# Nanobody design review: Vibrio EcpA

The target is common pilus major fimbrillin subunit EcpA, from Vibrio.

Target sequence: MKLNTFFLMGATAITFASGAVNAADEASAEVIWSGLIGSSVPSTNLKITGEGGGEIASGTLFIEKDGKFTSTEVILEARDYDSALETTGDRQPLATWSYISAQVMMDGSMSYEADVAVTDQLSGTTFTQGNFNELQTGVVALTVKNEQPITDIAVQGEGQVSVQMTASYEDGL

Starting nanobody, numbered sequentially along the chain: QVQLQESGGGLVQAGGSLRLSCAVSGIDVSIADMYWYRQAPGKQRELVAIILVNGKTSYADSAKGRFTISRDNTKNTVYLQMDNLKPEDTAVYYCNAFYAFKHYWGQGTQVTVSS

All structures and binding effects here are computed, and none has been tested experimentally.

## 1. Leu52 to Gln

Mutating the nanobody's CDR2 residue Leu52 to Gln is predicted to be damaging relative to the template, the best design so far. Both side chains rest against target Gln129, but glutamine adds no hydrogen bond and the nanobody repositions. It may give up nonpolar surface for nothing in return, and leucine stays.

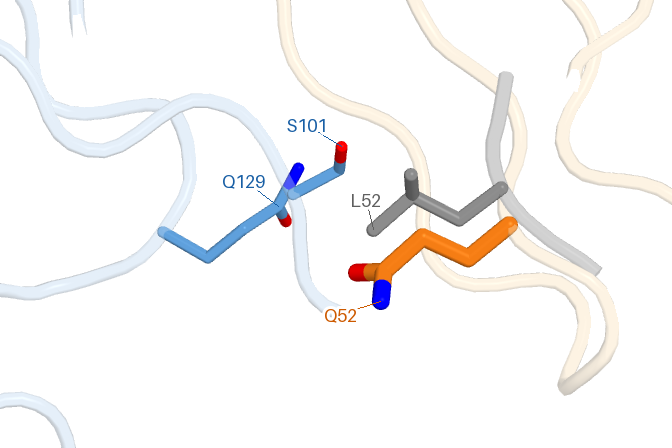
Leu52 to Gln beside target Ser101 and Gln129, with the old side chain gray, the new one orange and target residues blue. In every panel, a dashed line is a polar contact in that particular model; the description keeps to bonds found in a majority of the models.

## 2. Phe101 to Met

With Phe101 to Met in CDR3, the design falls far behind in the prediction. Phenylalanine lies against target Ile32, Leu36, Gln103, Val104, Met105, Gln160, Val161 and Ser162. Methionine keeps the backbone hydrogen bond to Gln103 but loses Ile32, Leu36 and Val104, suggesting that a flexible chain cannot cover this patch as the ring does.

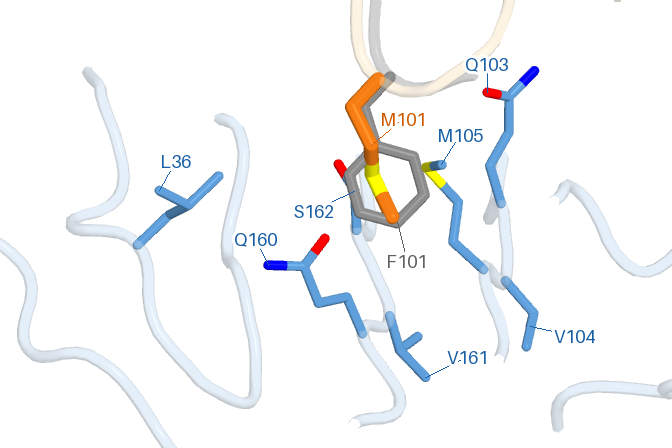
Phe101 to Met, with target Leu36, Gln103, Met105 and Val161.

## 3. Ala100 to Asn

Changing Ala100 to Asn in CDR3 is expected to hurt. Alanine fits against target Met105 and Met110 while its backbone bonds to Gln103. Asparagine only grazes these residues, probably being too large and polar, and new hydrogen bonds elsewhere do not compensate.

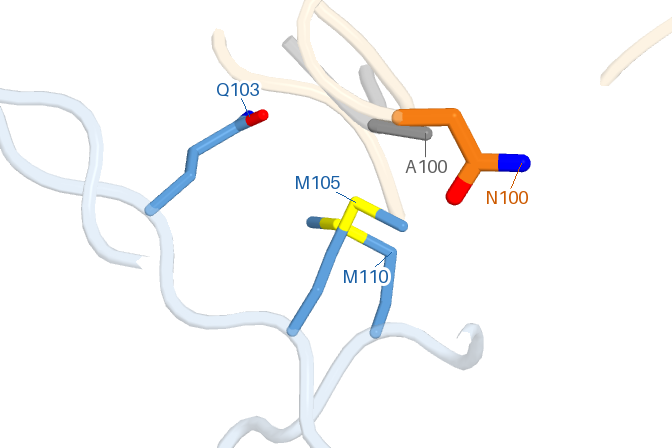
Ala100 to Asn, with target Gln103, Met105 and Met110.

## 4. Ile31 to Phe

The CDR1 mutation Ile31 to Phe gives what is expected to be a weaker binder. The backbone hydrogen bond to target Tyr112 survives, and the new ring adds packing against that tyrosine. The nanobody also moves, but the contacts alone do not explain the loss.

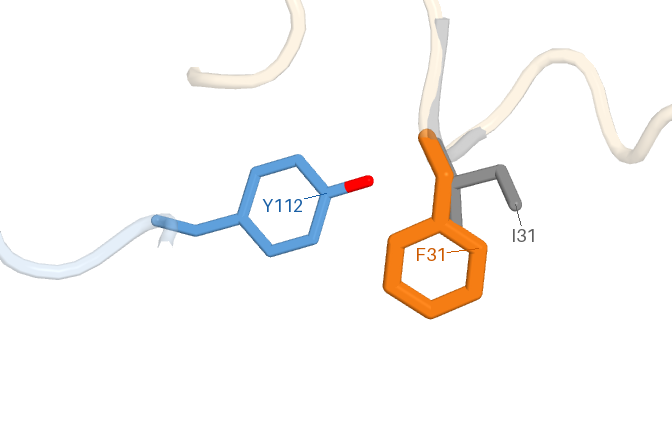
Ile31 to Phe beside target Tyr112.

## 5. Tyr99 to Trp

Tyr99 to Trp, in CDR3, comes out behind in the prediction. Tryptophan preserves tyrosine's contact with target Met110 and adds a hydrogen bond to Tyr112. Accommodating the larger ring may cost more than that bond returns, since the binding orientation changes.

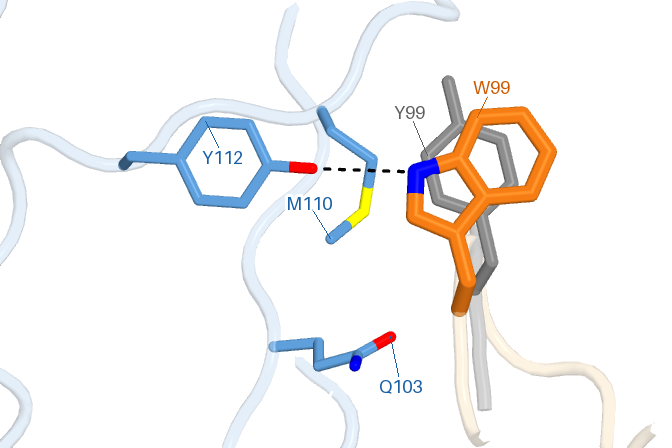
Tyr99 to Trp, with target Gln103, Met110 and Tyr112.

## 6. Phe101 to Gly

Replacing Phe101 with Gly is predicted to be severely damaging. The model cannot place the nanobody reliably. Glycine removes the ring that spans target Ile32, Met105 and Val161, and probably loosens CDR3 as well.

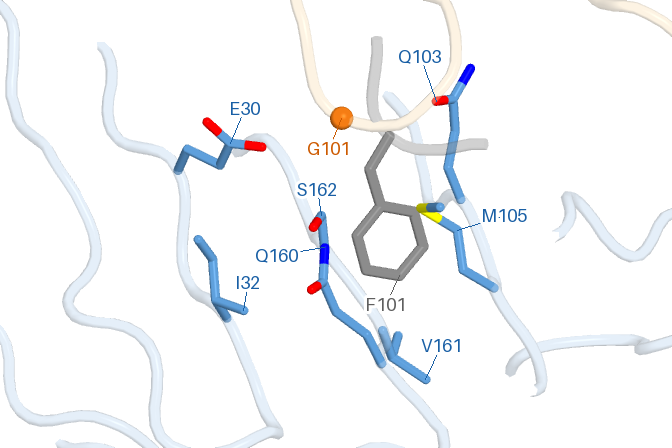
Phe101 to Gly, with target Ile32, Gln103, Met105 and Val161.

## 7. Ala100 to Tyr

Ala100 to Tyr is expected to hurt badly. Tyrosine touches target Met105, Ser109 and Met110 and bonds to the Met110 backbone. However, alanine's backbone bond to Gln103 disappears, and nanobody Tyr99 loses Met110. The bulky ring appears to push the loop out of position.

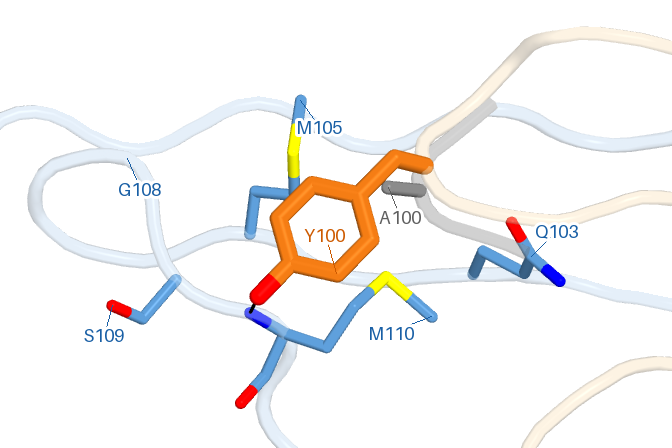
Ala100 to Tyr, with target Gln103, Met105, Ser109 and Met110.

## 8. Phe101 to Ser

Mutating Phe101 to Ser is expected to make a much weaker binder. As with glycine, no dependable binding arrangement emerges. A small hydroxyl side chain is presumably a poor substitute for a ring against the target's largely nonpolar patch.

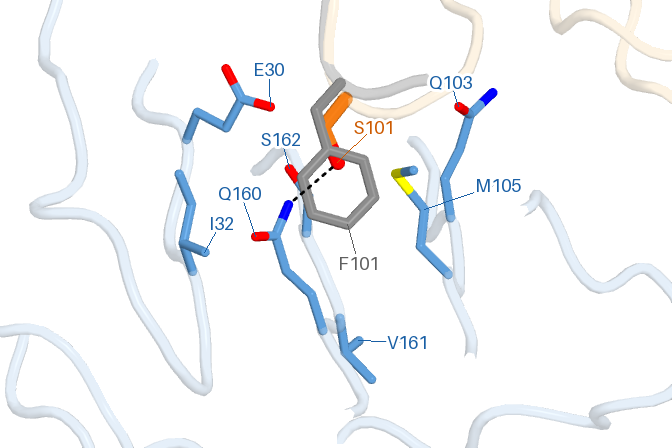
Phe101 to Ser, with target Ile32, Gln103, Met105 and Val161.

## 9. Tyr99 to Thr

The prediction puts Tyr99 to Thr far behind. Threonine hardly reaches target Met110, which tyrosine rests against. As the nanobody moves, its Ala100 also loses Met110, and its Ile31 loses the backbone bond to target Tyr112. Tyrosine thus seems to support its neighbors' contacts too.

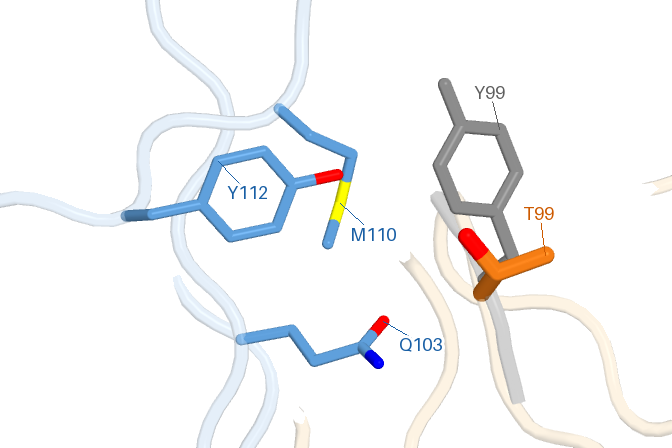
Tyr99 to Thr, with target Gln103, Met110 and Tyr112.

## 10. Phe101 to Leu

Phe101 to Leu is predicted to be highly damaging. Leucine retains the backbone bond to target Gln103 and touches Met105, Gln160 and Ser162, but misses Ile32, Leu36, Val104 and Val161. Hydrophobicity apparently needs the ring's reach and shape to work here.

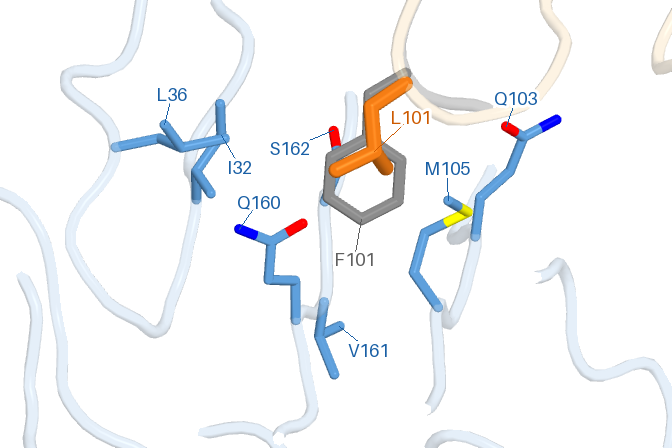
Phe101 to Leu, with target Ile32, Leu36, Met105 and Val161.

## 11. Phe98 to Trp

Phe98 to Trp, in CDR3, is predicted to be advantageous. Tryptophan keeps phenylalanine's contacts with target Glu30 and Gln103, including the backbone bond, and extends over Ser101, Ala102, Ser162 and Gln164. Broader coverage of these strands is the likely benefit. Nanobody Tyr35 also switches its hydrogen bond from target Ser101 to Gln164, while nanobody Asp33 bonds to Ser101. This design becomes the template.

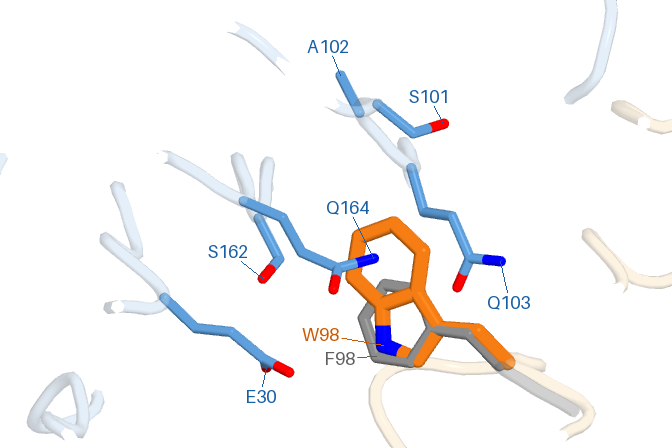
Phe98 to Trp, with target Glu30, Ser101, Gln103, Ser162 and Gln164.

## 12. Asp33 to Glu

In CDR1, Asp33 to Glu is predicted to be tolerated, with no clear gain or loss. Either carboxylate hydrogen-bonds to target Ser101, and an adjustment in the nanobody's position seems to absorb the extra length. The template keeps aspartate.

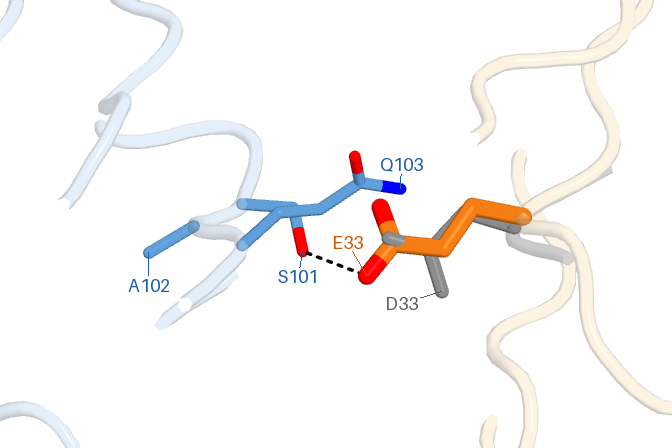
Asp33 to Glu, with target Ser101, Ala102 and Gln103.

## 13. Ala100 to Ser

Ala100 to Ser comes out behind the template in the prediction. Serine keeps the backbone bond to target Gln103 and the Met110 contact but loses Met105. Even a small polar group seems less suited to these methionines than a methyl.

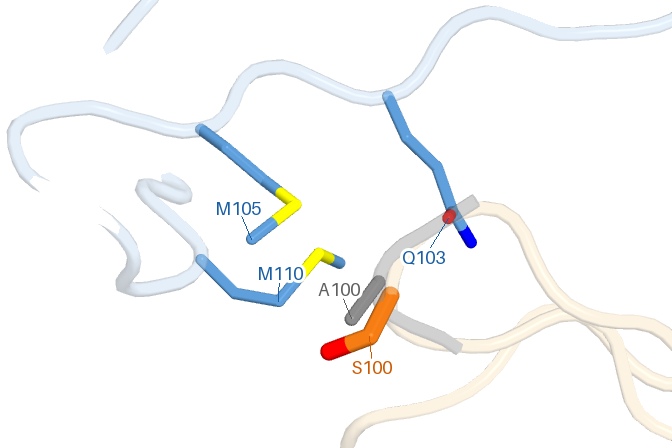
Ala100 to Ser, with target Gln103, Met105 and Met110.

## 14. Phe101 to His

Swapping Phe101 for His is expected to hurt greatly. Histidine adds a hydrogen bond to the backbone of target Gln103 but gives up Leu36 and Val161. Although aromatic, its ring is probably too small and polar for this site.

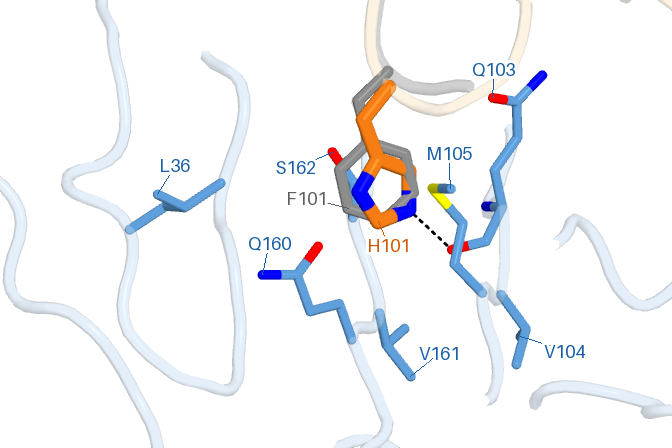
Phe101 to His, with target Leu36, Gln103, Met105 and Val161.

## 15. Ala100 to Asp

A weaker binder is expected from Ala100 to Asp. The backbone bond to target Gln103 and the Met105 contact remain, but Met110 is lost and the nanobody repositions. A charge beside nonpolar methionines is likely unfavorable.

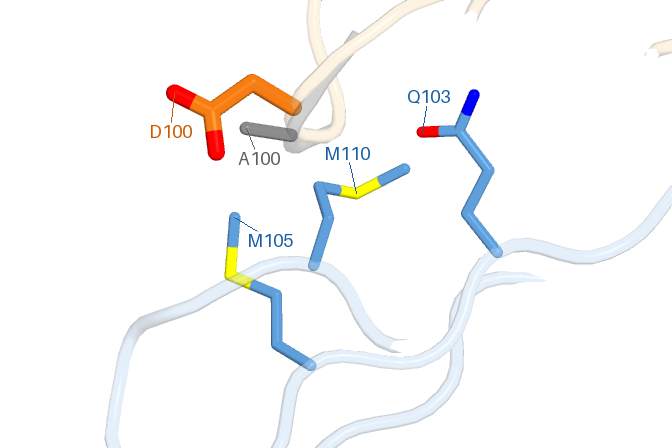
Ala100 to Asp, with target Gln103, Met105 and Met110.

## 16. Leu52 to Tyr

Leu52 to Tyr is expected to help. Leucine contacts only target Gln129, whereas tyrosine, with the nanobody reseated, also lies against Ile100 and Ser101 and hydrogen-bonds to the Ile100 backbone. Unlike glutamine in step 1, it pairs a broad ring with a polar group that finds a partner, which plausibly explains the gain. Tyr52 joins Trp98 in the template.

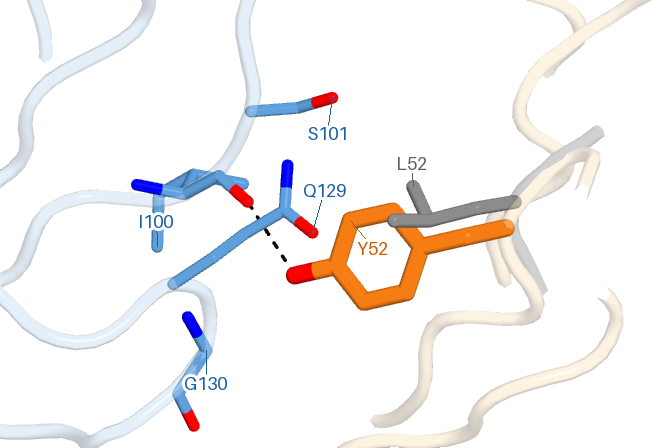
Leu52 to Tyr, with target Ile100, Ser101 and Gln129.

## 17. Tyr35 to Lys

The CDR1 mutation Tyr35 to Lys is predicted to be damaging. Lysine preserves the hydrogen bond to target Gln164 but loses tyrosine's packing against Ile100, and the nanobody moves. The ring appears to matter alongside the bond, so tyrosine stays.

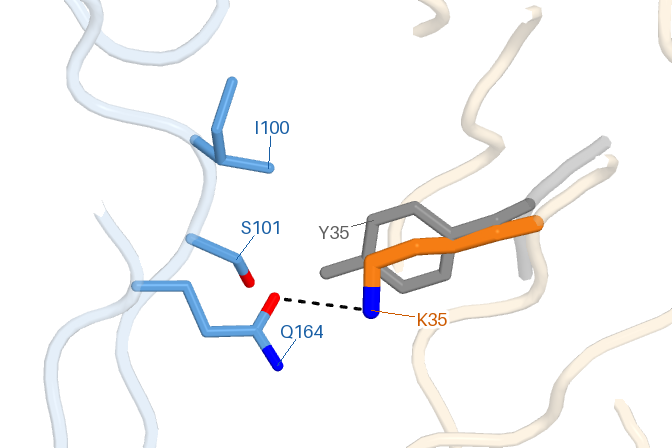
Tyr35 to Lys, with target Ile100, Ser101 and Gln164.

## Final design and what the target wants

The best design combines Phe98 to Trp with Leu52 to Tyr. It has a confidently modeled interface and is expected to be a much stronger binder than the starting nanobody.

Final sequence: QVQLQESGGGLVQAGGSLRLSCAVSGIDVSIADMYWYRQAPGKQRELVAIIYVNGKTSYADSAKGRFTISRDNTKNTVYLQMDNLKPEDTAVYYCNAWYAFKHYWGQGTQVTVSS

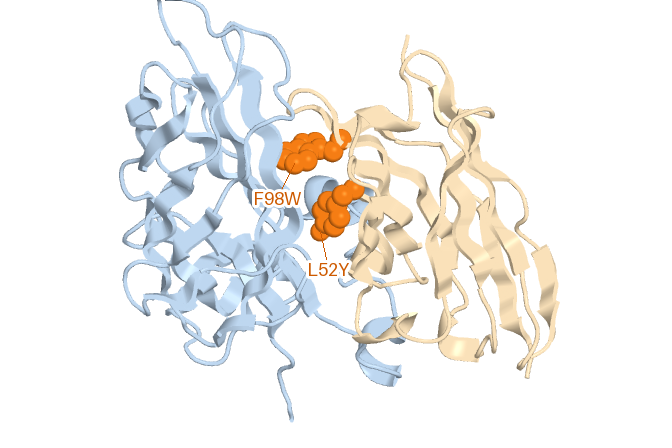
The final complex, with the target pale blue, the nanobody pale orange and the Tyr52 and Trp98 side chains as orange spheres.

The predictions favor a CDR3 that bonds through its backbone to target Gln103 and fits its side chains closely around it. Nanobody Phe101 is the most demanding position tested, covering the patch around target Leu36, Met105 and Val161. Position 100 favors a small, nonpolar alanine against target Met105 and Met110, and position 99 prefers tyrosine to larger or smaller alternatives. Position 98 has room for tryptophan across the target's strands.

Outside CDR3, the predictions favor nanobody Tyr35 and Tyr52, which each combine packing against target Ile100 with a hydrogen bond. Position 33 accepts either acidic residue opposite target Ser101, and position 31 prefers isoleucine to phenylalanine.

The changes to avoid are smaller or non-aromatic residues at nanobody position 101, bulk or polarity at 100, and flexible polar chains at 35 and 52. An added hydrogen bond is not predicted to pay off when it comes at the expense of existing packing.